Nanobody substitutions at the surface of a bacterial CinA family protein

The site on this bacterial CinA family protein posed a problem of mixed chemistry. Its helices, strands and loops set aromatic and aliphatic side chains among charged ones, so a binder had to cover nonpolar surface without stranding polar groups that had given up their water. All structures and binding effects described here were computed rather than measured.

Target sequence: MDELVKKLIANNLTIASCESLTGGLFAASLTKVSGVSKVYKGSLITYQNDAKIRLLGLFNEEIGRYGVISEYTASFMALKTKELLDVDIALSFTGNAGPDTLEGKKVGLVYIGICIKDKIKVFECNFNGNRDEIRNQSIDFAKKILLDYLSGKDLI

Starting nanobody (VHH): QVQLVETGGGLVQAGGSLRLSCAASGSTLGNYFMGWFRQAPGKEREFVATIYWKFDFTYYADSVKGRFTISRDNGKNMVYLQMHSLKPEDTAIYYCAAGRFGGLVSPSTVTYWGQGTQVTVSS

A model of the two together, with the target as the first chain:
Amino acid sequence: MDELVKKLIANNLTIASCESLTGGLFAASLTKVSGVSKVYKGSLITYQNDAKIRLLGLFNEEIGRYGVISEYTASFMALKTKELLDVDIALSFTGNAGPDTLEGKKVGLVYIGICIKDKIKVFECNFNGNRDEIRNQSIDFAKKILLDYLSGKDLI
Amino acid sequence: QVQLVETGGGLVQAGGSLRLSCAASGSTLGNYFMGWFRQAPGKEREFVATIYWKFDFTYYADSVKGRFTISRDNGKNMVYLQMHSLKPEDTAIYYCAAGRFGGLVSPSTVTYWGQGTQVTVSS
Repeated sequence: MDELVKKLIANNLTIASCESLTGGLFAASLTKVSGVSKVYKGSLITYQNDAKIRLLGLFNEEIGRYGVISEYTASFMALKTKELLDVDIALSFTGNAGPDTLEGKKVGLVYIGICIKDKIKVFECNFNGNRDEIRNQSIDFAKKILLDYLSGKDLI
Repeated sequence: QVQLVETGGGLVQAGGSLRLSCAASGSTLGNYFMGWFRQAPGKEREFVATIYWKFDFTYYADSVKGRFTISRDNGKNMVYLQMHSLKPEDTAIYYCAAGRFGGLVSPSTVTYWGQGTQVTVSS
């Protein structure tokens, strides 16, 4: 996280997250870094469906049609967080950390969204391991993708 | 108040292409989704495609993925639906739509409807 925060500061880029399965773990990992308040604005923790409805404006019909573990919901979470917090970069994390299946979807299925400028990219990830390992892999994946972007790679 | 006017409908042979346009006027579209729904005879209005006005976020019904492309021109307040590889099953009245709530993938979230434009695909 130190390298990520350093690069965000150097590029004068602000960041926020919308976290479901990760429950704020990205935010907690990021805020361990001294000076992070220069770039980190905050996060929305949308753990339950009702929190996604109330905080983001997602509708029940959309949840029924696409589910919350989906490319659609990950995209919606990222774009609304970027809008609401007025940041340069917004992340979203929605998926199944286990131990039970959810929406008929297997444990370890995680959608990670990234909204930068006027573009959104969603990564469909299939992580292995227990609940903690899936949550940590989600954070590590997002960090890797952000570092790649900041080194000049084209995400979209 | 937002007013939506569709153009570009017509008759086309199967496999052909058609481009629909939607001119939006009135209020600022800042936090709006814009999109297209369609209604075939005897059926309910169904979602086709949506685009967020602020960002290049798009989403498509499964039946049109890879064949239809939604785009926008913010300077002209226009939304477009480029249709390729048209099938007789695409025959419908196509409605431009706008709304602030959800991703505009359900008729229930639409705030403003256009009057519709007929697309007819002959076999």

Residues are numbered sequentially along each chain, without an antibody numbering scheme. Substitutions were always in the nanobody, and each design was compared with the parent sequence, the best obtained up to that point.

(1) Gly103 to Arg altered a CDR3 residue whose backbone hydrogen-bonded to target Glu62 and Tyr72. The predicted association deteriorated sharply, and the parent sequence was kept. No reliable binding arrangement emerged, perhaps because a backbone lying so close to the target left no room for a long side chain.

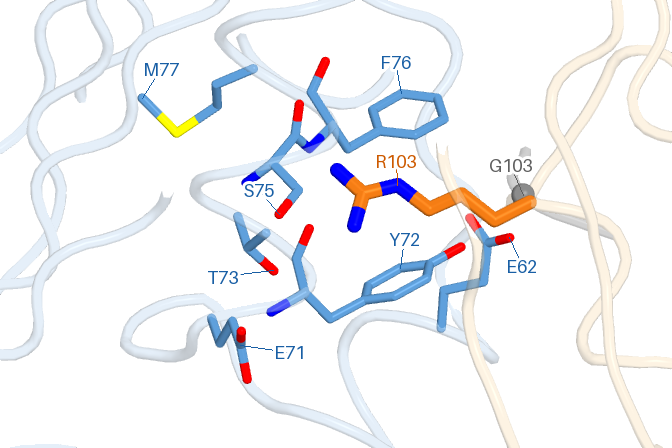
Gly103 to Arg, overlaid on the earlier design's pose near target Glu62, Tyr72 and Phe76, with the old residue gray, the new one orange and target residues blue. Each close-up shows one of several predicted models, with close polar atoms joined by dashes; the description keeps to bonds found in a majority of the models.

(2) Phe55 to Thr in CDR2 was combined with Ser106 to Phe in CDR3. Phe55 had rested against target Leu79, Lys82, Cys115 and Asp118, while Ser106 hydrogen-bonded to Glu61. The modelled binder held on more tightly and became the parent sequence. Thr55 retained Asp118, binder Asp56 gained a hydrogen bond to the target's Ile120 backbone, and Phe106 spread across Phe59, Glu61, Glu62 and Arg65. Either relief of crowding or broader packing could have been responsible.

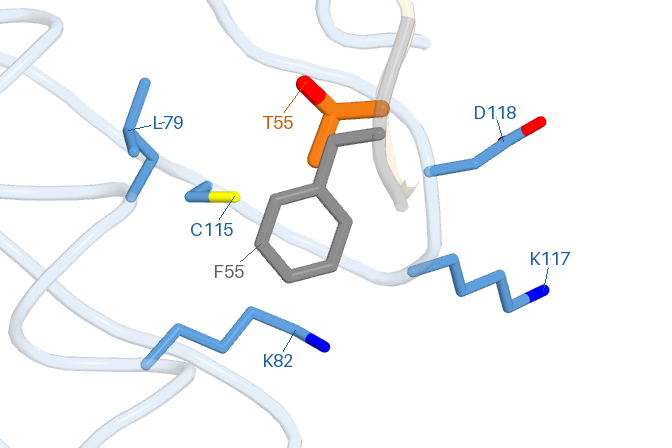
Phe55 to Thr beside target Leu79, Lys82, Cys115 and Asp118.

(3) Phe106 to Lys replaced the ring lying across target Phe59, Glu61, Glu62 and Arg65. Predicted affinity came out far behind, and the design was discarded. The complex could not be modelled with confidence. Despite the nearby glutamates, a flexible cation may have been poorly suited to covering this patch, especially beside Arg65.

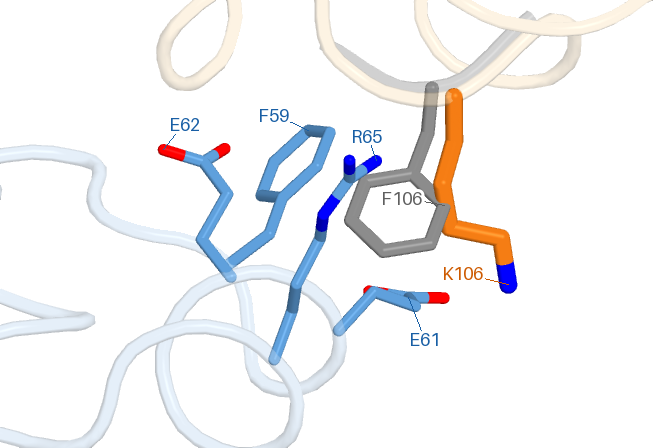
Phe106 to Lys with target Phe59, Glu61, Glu62 and Arg65.

(4) Thr109 to Arg changed a CDR3 residue in contact with target Phe59. The computed interface was likely worse than that of the parent sequence, which stood. Arginine kept Phe59 and formed a salt bridge with Glu61, but binder Gly102 lost its backbone hydrogen bond to target Gly57. An exposed ion pair may have been poor compensation for disturbing the loop.

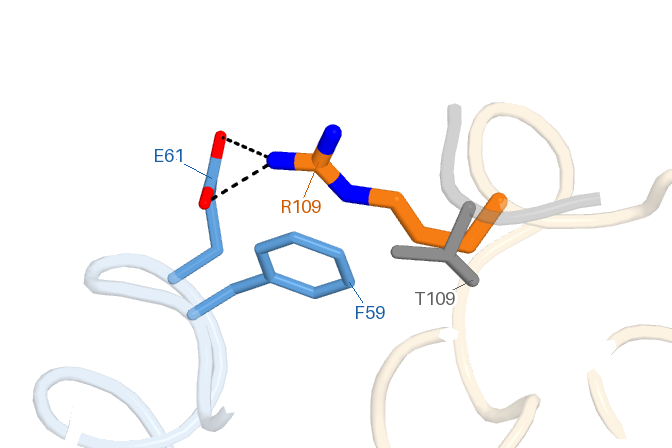
Thr109 to Arg with target Phe59 and Glu61.

(5) Thr109 to Ser removed a methyl group from the same neighbour of target Phe59. The predicted association seemed to hold, and threonine was retained. Serine still touched the ring, suggesting that the methyl contributed little.

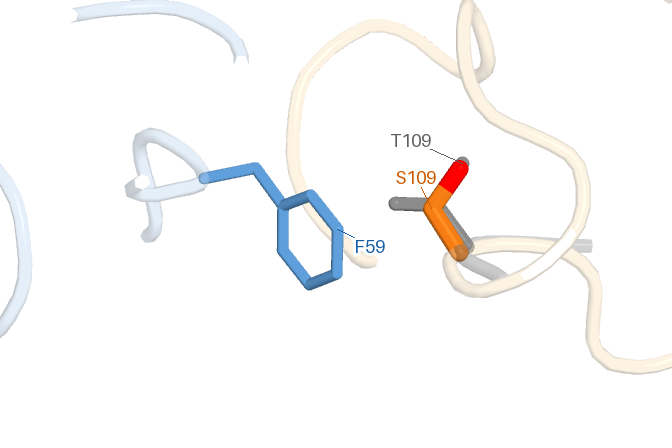
Thr109 to Ser beside target Phe59.

(6) Tyr59 to Leu exchanged a CDR2 ring that lay against target Tyr66 and Tyr72. The binder was predicted to hold on more tightly, and this design became the parent sequence. Leucine contacted both tyrosines, although binder Val105 lost touch with Glu62. The contacts offered no clear explanation, but the smaller side chain may have fitted the aromatic pair more comfortably.

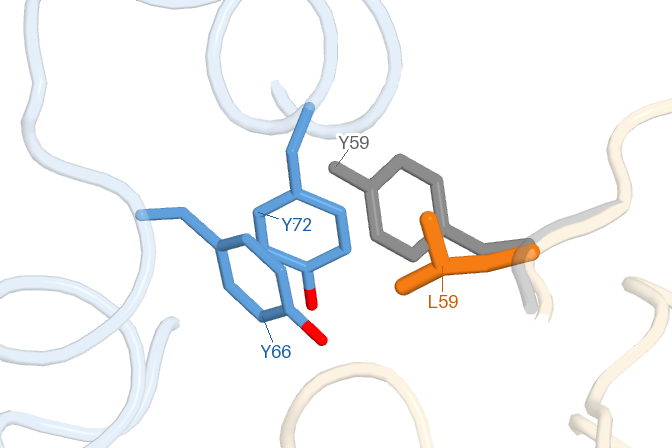
Tyr59 to Leu against target Tyr66 and Tyr72.

(7) Phe106 to Val shortened a side chain then touching target Glu61, Glu62 and Arg65. Modelled affinity came out even, so phenylalanine stayed. Valine reached only Glu61, but binder Val105 gained Glu62 and Tyr72, and the Arg100 backbone bonded to target Lys80. These adjustments may have offset the lost area, and the ring appeared dispensable.

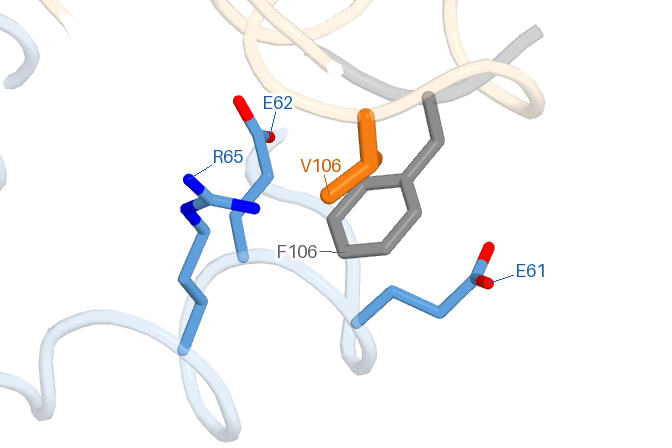
Phe106 to Val with target Glu61, Glu62 and Arg65.

(8) Gly103 to Gln placed a neutral, polar side chain where the backbone bonded to target Glu62 and Tyr72. The computed interface was likely much worse, and the substitution was dropped. Glutamine hydrogen-bonded to Ser75 and the Tyr72 backbone and pressed against Phe76. However, binder Phe33, Phe57 and Leu59 lost contact with target Phe76, Tyr72 and Tyr66, respectively, as though the added bulk had wedged the surfaces apart.

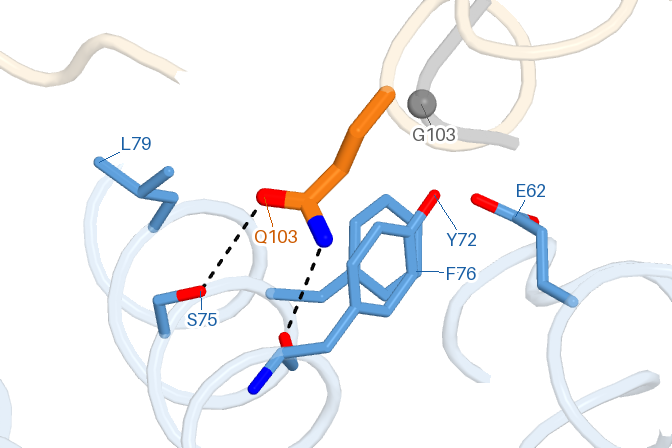
Gly103 to Gln among target Glu62, Tyr72, Ser75 and Phe76.

(9) Thr55 to Leu accompanied Gly102 to Pro. Thr55 had touched target Asp118, and Gly102 shared a backbone hydrogen bond with Gly57. The predicted association deteriorated greatly, leaving the parent sequence in place. Leu55 added Leu79 and Pro102 met Phe59 and Glu62, but the Gly57 bond vanished, as did binder Asp56's contacts with Lys119 and Ile120. Proline's lack of an amide hydrogen and leucine's bulk were both plausible causes.

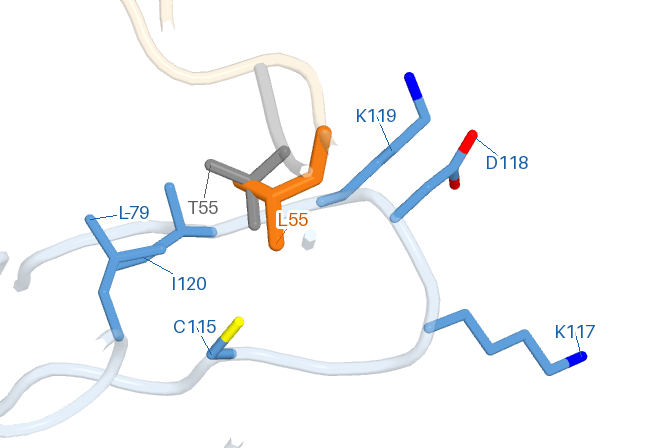
Thr55 to Leu near target Leu79, Asp118, Lys119 and Ile120.

(10) Asn31 to Leu removed a CDR1 amide that hydrogen-bonded to target Glu83. The modelled binder held on far more loosely and was set aside. Leucine found no stable partner, although neighbouring Tyr32 settled against target Lys80 and Glu83. The carboxylate probably needed a hydrogen-bond donor, which a hydrocarbon could not supply.

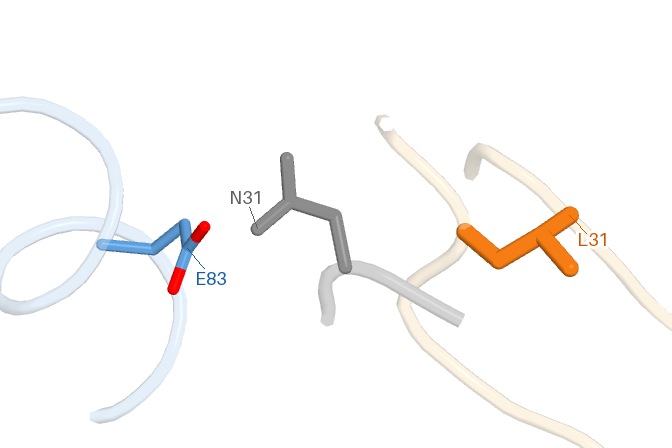
Asn31 to Leu beside target Glu83.

(11) Val105 to Thr introduced a hydroxyl into a CDR3 side chain lying against target Arg65 and Tyr66. Predicted affinity came out ahead, making this the parent sequence. Threonine kept the Tyr66 contact, bonded to Arg65 through its backbone and added a hydrogen bond to Glu62. Being nearly valine's shape, it probably satisfied the carboxylate without disrupting the fit.

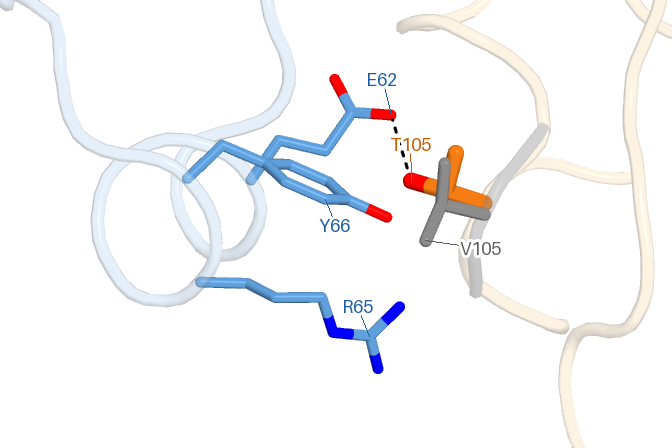
Val105 to Thr with target Glu62, Arg65 and Tyr66.

(12) Gly103 to Tyr was paired with Leu104 to Phe. The glycine backbone had bonded to target Glu62 and Tyr72, whereas Leu104 only grazed Glu62. The computed interface was likely far worse, and neither substitution was kept. Tyr103 reached Leu58, Tyr66, Thr73 and Phe76, and the Phe104 backbone bonded to Glu62, but Tyr103's backbone lost Tyr72 and Thr105's lost Arg65. Crowding at position 103 would fit the earlier designs, though Phe104 may have contributed.

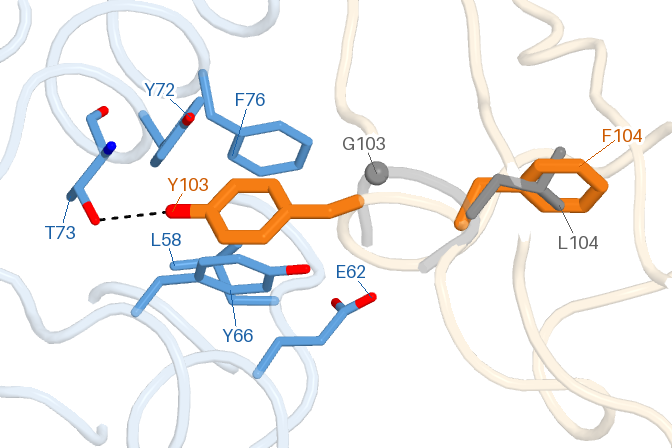
Gly103 to Tyr and Leu104 to Phe amid target Leu58, Glu62, Tyr66, Tyr72, Thr73 and Phe76.

(13) Gly99 to Asn and Phe101 to Gly changed two CDR3 residues, the first without a lasting target contact and the second just brushing target Gly57. The predicted association weakened severely, and the parent sequence remained. Asn99 skimmed Phe59 and the Gly101 backbone bonded to Lys80, but binder Gly102 and Gly103 lost their backbone bonds to Gly57, Glu62 and Tyr72. One or both original residues may have maintained the loop's shape.

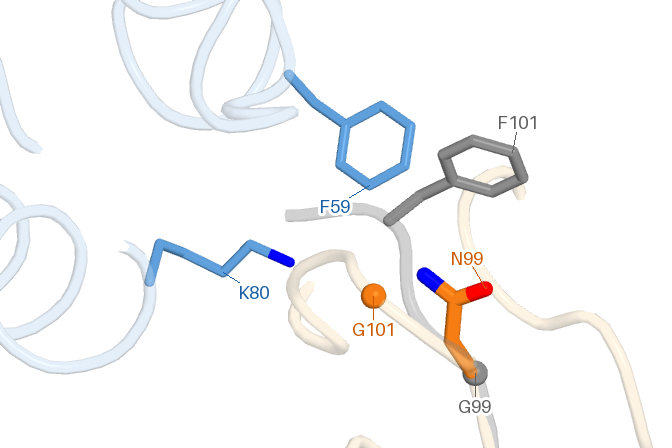
Phe101 to Gly and Gly99 to Asn near target Phe59 and Lys80, with the old binder overlaid on the new pose.

(14) Asp56 to Gln was made with Ser108 to Tyr. Asp56 had bonded to the backbones of target Asp118 and Ile120 and rested on Lys119, while Ser108 scarcely met Phe59. The binder was predicted to hold on much more loosely and was not carried forward. Gln56 kept only the Asp118 bond. Tyr108 engaged Phe59 and Glu61, but binder Thr105 lost Arg65 and Tyr66. Losing the short carboxylate, displacing CDR3, or both could account for this.

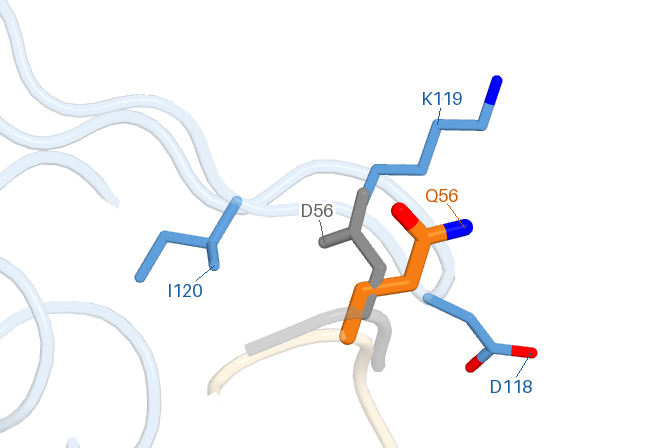
Asp56 to Gln beside target Asp118, Lys119 and Ile120.

(15) Thr55 to Ile and Leu59 to Ile altered CDR2 residues then touching target Leu79 and Asp118, and Tyr66 and Tyr72, respectively. Modelled affinity came out behind, and both were rejected. Ile55 added Cys115, Lys119 and Ile120, yet binder Asp56 lost the latter two, and both Ile59 and Thr105 lost Tyr66. Bulk at position 55 may have displaced Asp56, while the different branching at 59 may have loosened the packing there.

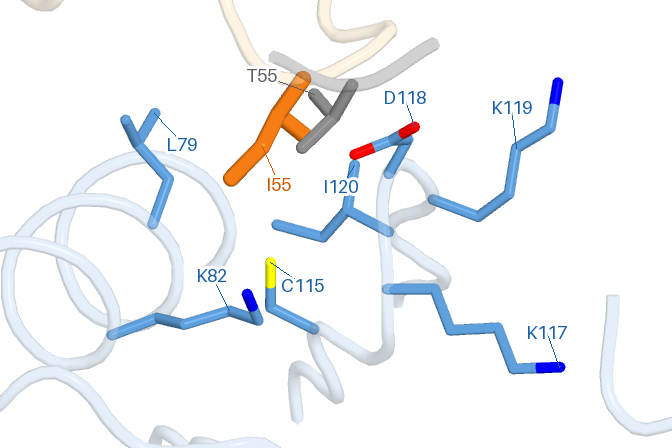
Thr55 to Ile among target Leu79, Cys115, Asp118, Lys119 and Ile120.

(16) Phe101 to Met and Ser108 to Thr replaced residues in marginal contact with target Gly57 and Phe59, respectively. The computed interface was likely equal to that of the parent sequence, which was retained. Met101 lay against Phe59 and Thr108 only skimmed it, suggesting that these peripheral positions tolerated conservative changes.

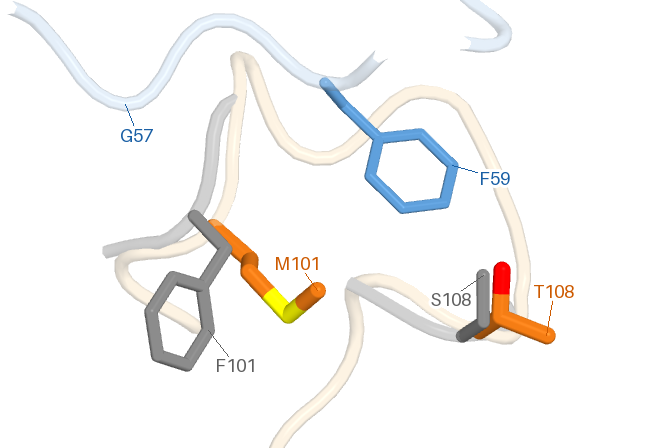
Phe101 to Met and Ser108 to Thr near target Gly57 and Phe59.

Design 11 was the best overall, carrying Phe55 to Thr, Tyr59 to Leu, Val105 to Thr and Ser106 to Phe. Its interface was modelled with confidence, and its predicted binding was far better than that of the starting nanobody.

Final sequence: QVQLVETGGGLVQAGGSLRLSCAASGSTLGNYFMGWFRQAPGKEREFVATIYWKTDFTLYADSVKGRFTISRDNGKNMVYLQMHSLKPEDTAIYYCAAGRFGGLTFPSTVTYWGQGTQVTVSS

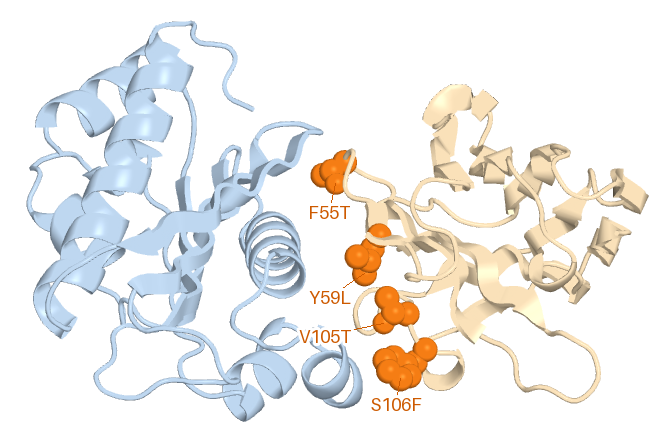
The final complex, with the target pale blue, the binder pale orange and the side chains that differ from the start shown as orange spheres.

The predictions favored a nonpolar core, with binder Phe33, Tyr52, Phe57 and Leu59 covering target Tyr66, Tyr72, Phe76 and Leu79. Around it they favored short polar residues: Asn31 for target Glu83, Thr105 for Glu62 and, less certainly, Asp56 beside a compact Thr55 for the Asp118 to Ile120 segment. CDR3 fared best with glycine at 103, and probably 102, letting its backbone bond to target Gly57, Glu62 and Tyr72. Position 106 accepted phenylalanine or valine, and 109 a small hydroxyl-bearing residue. The changes to avoid were added bulk at 103, positive charge at 106 or 109, and loss of the donor at 31. Extra contacts were seldom rewarded when they came at the expense of existing backbone hydrogen bonds.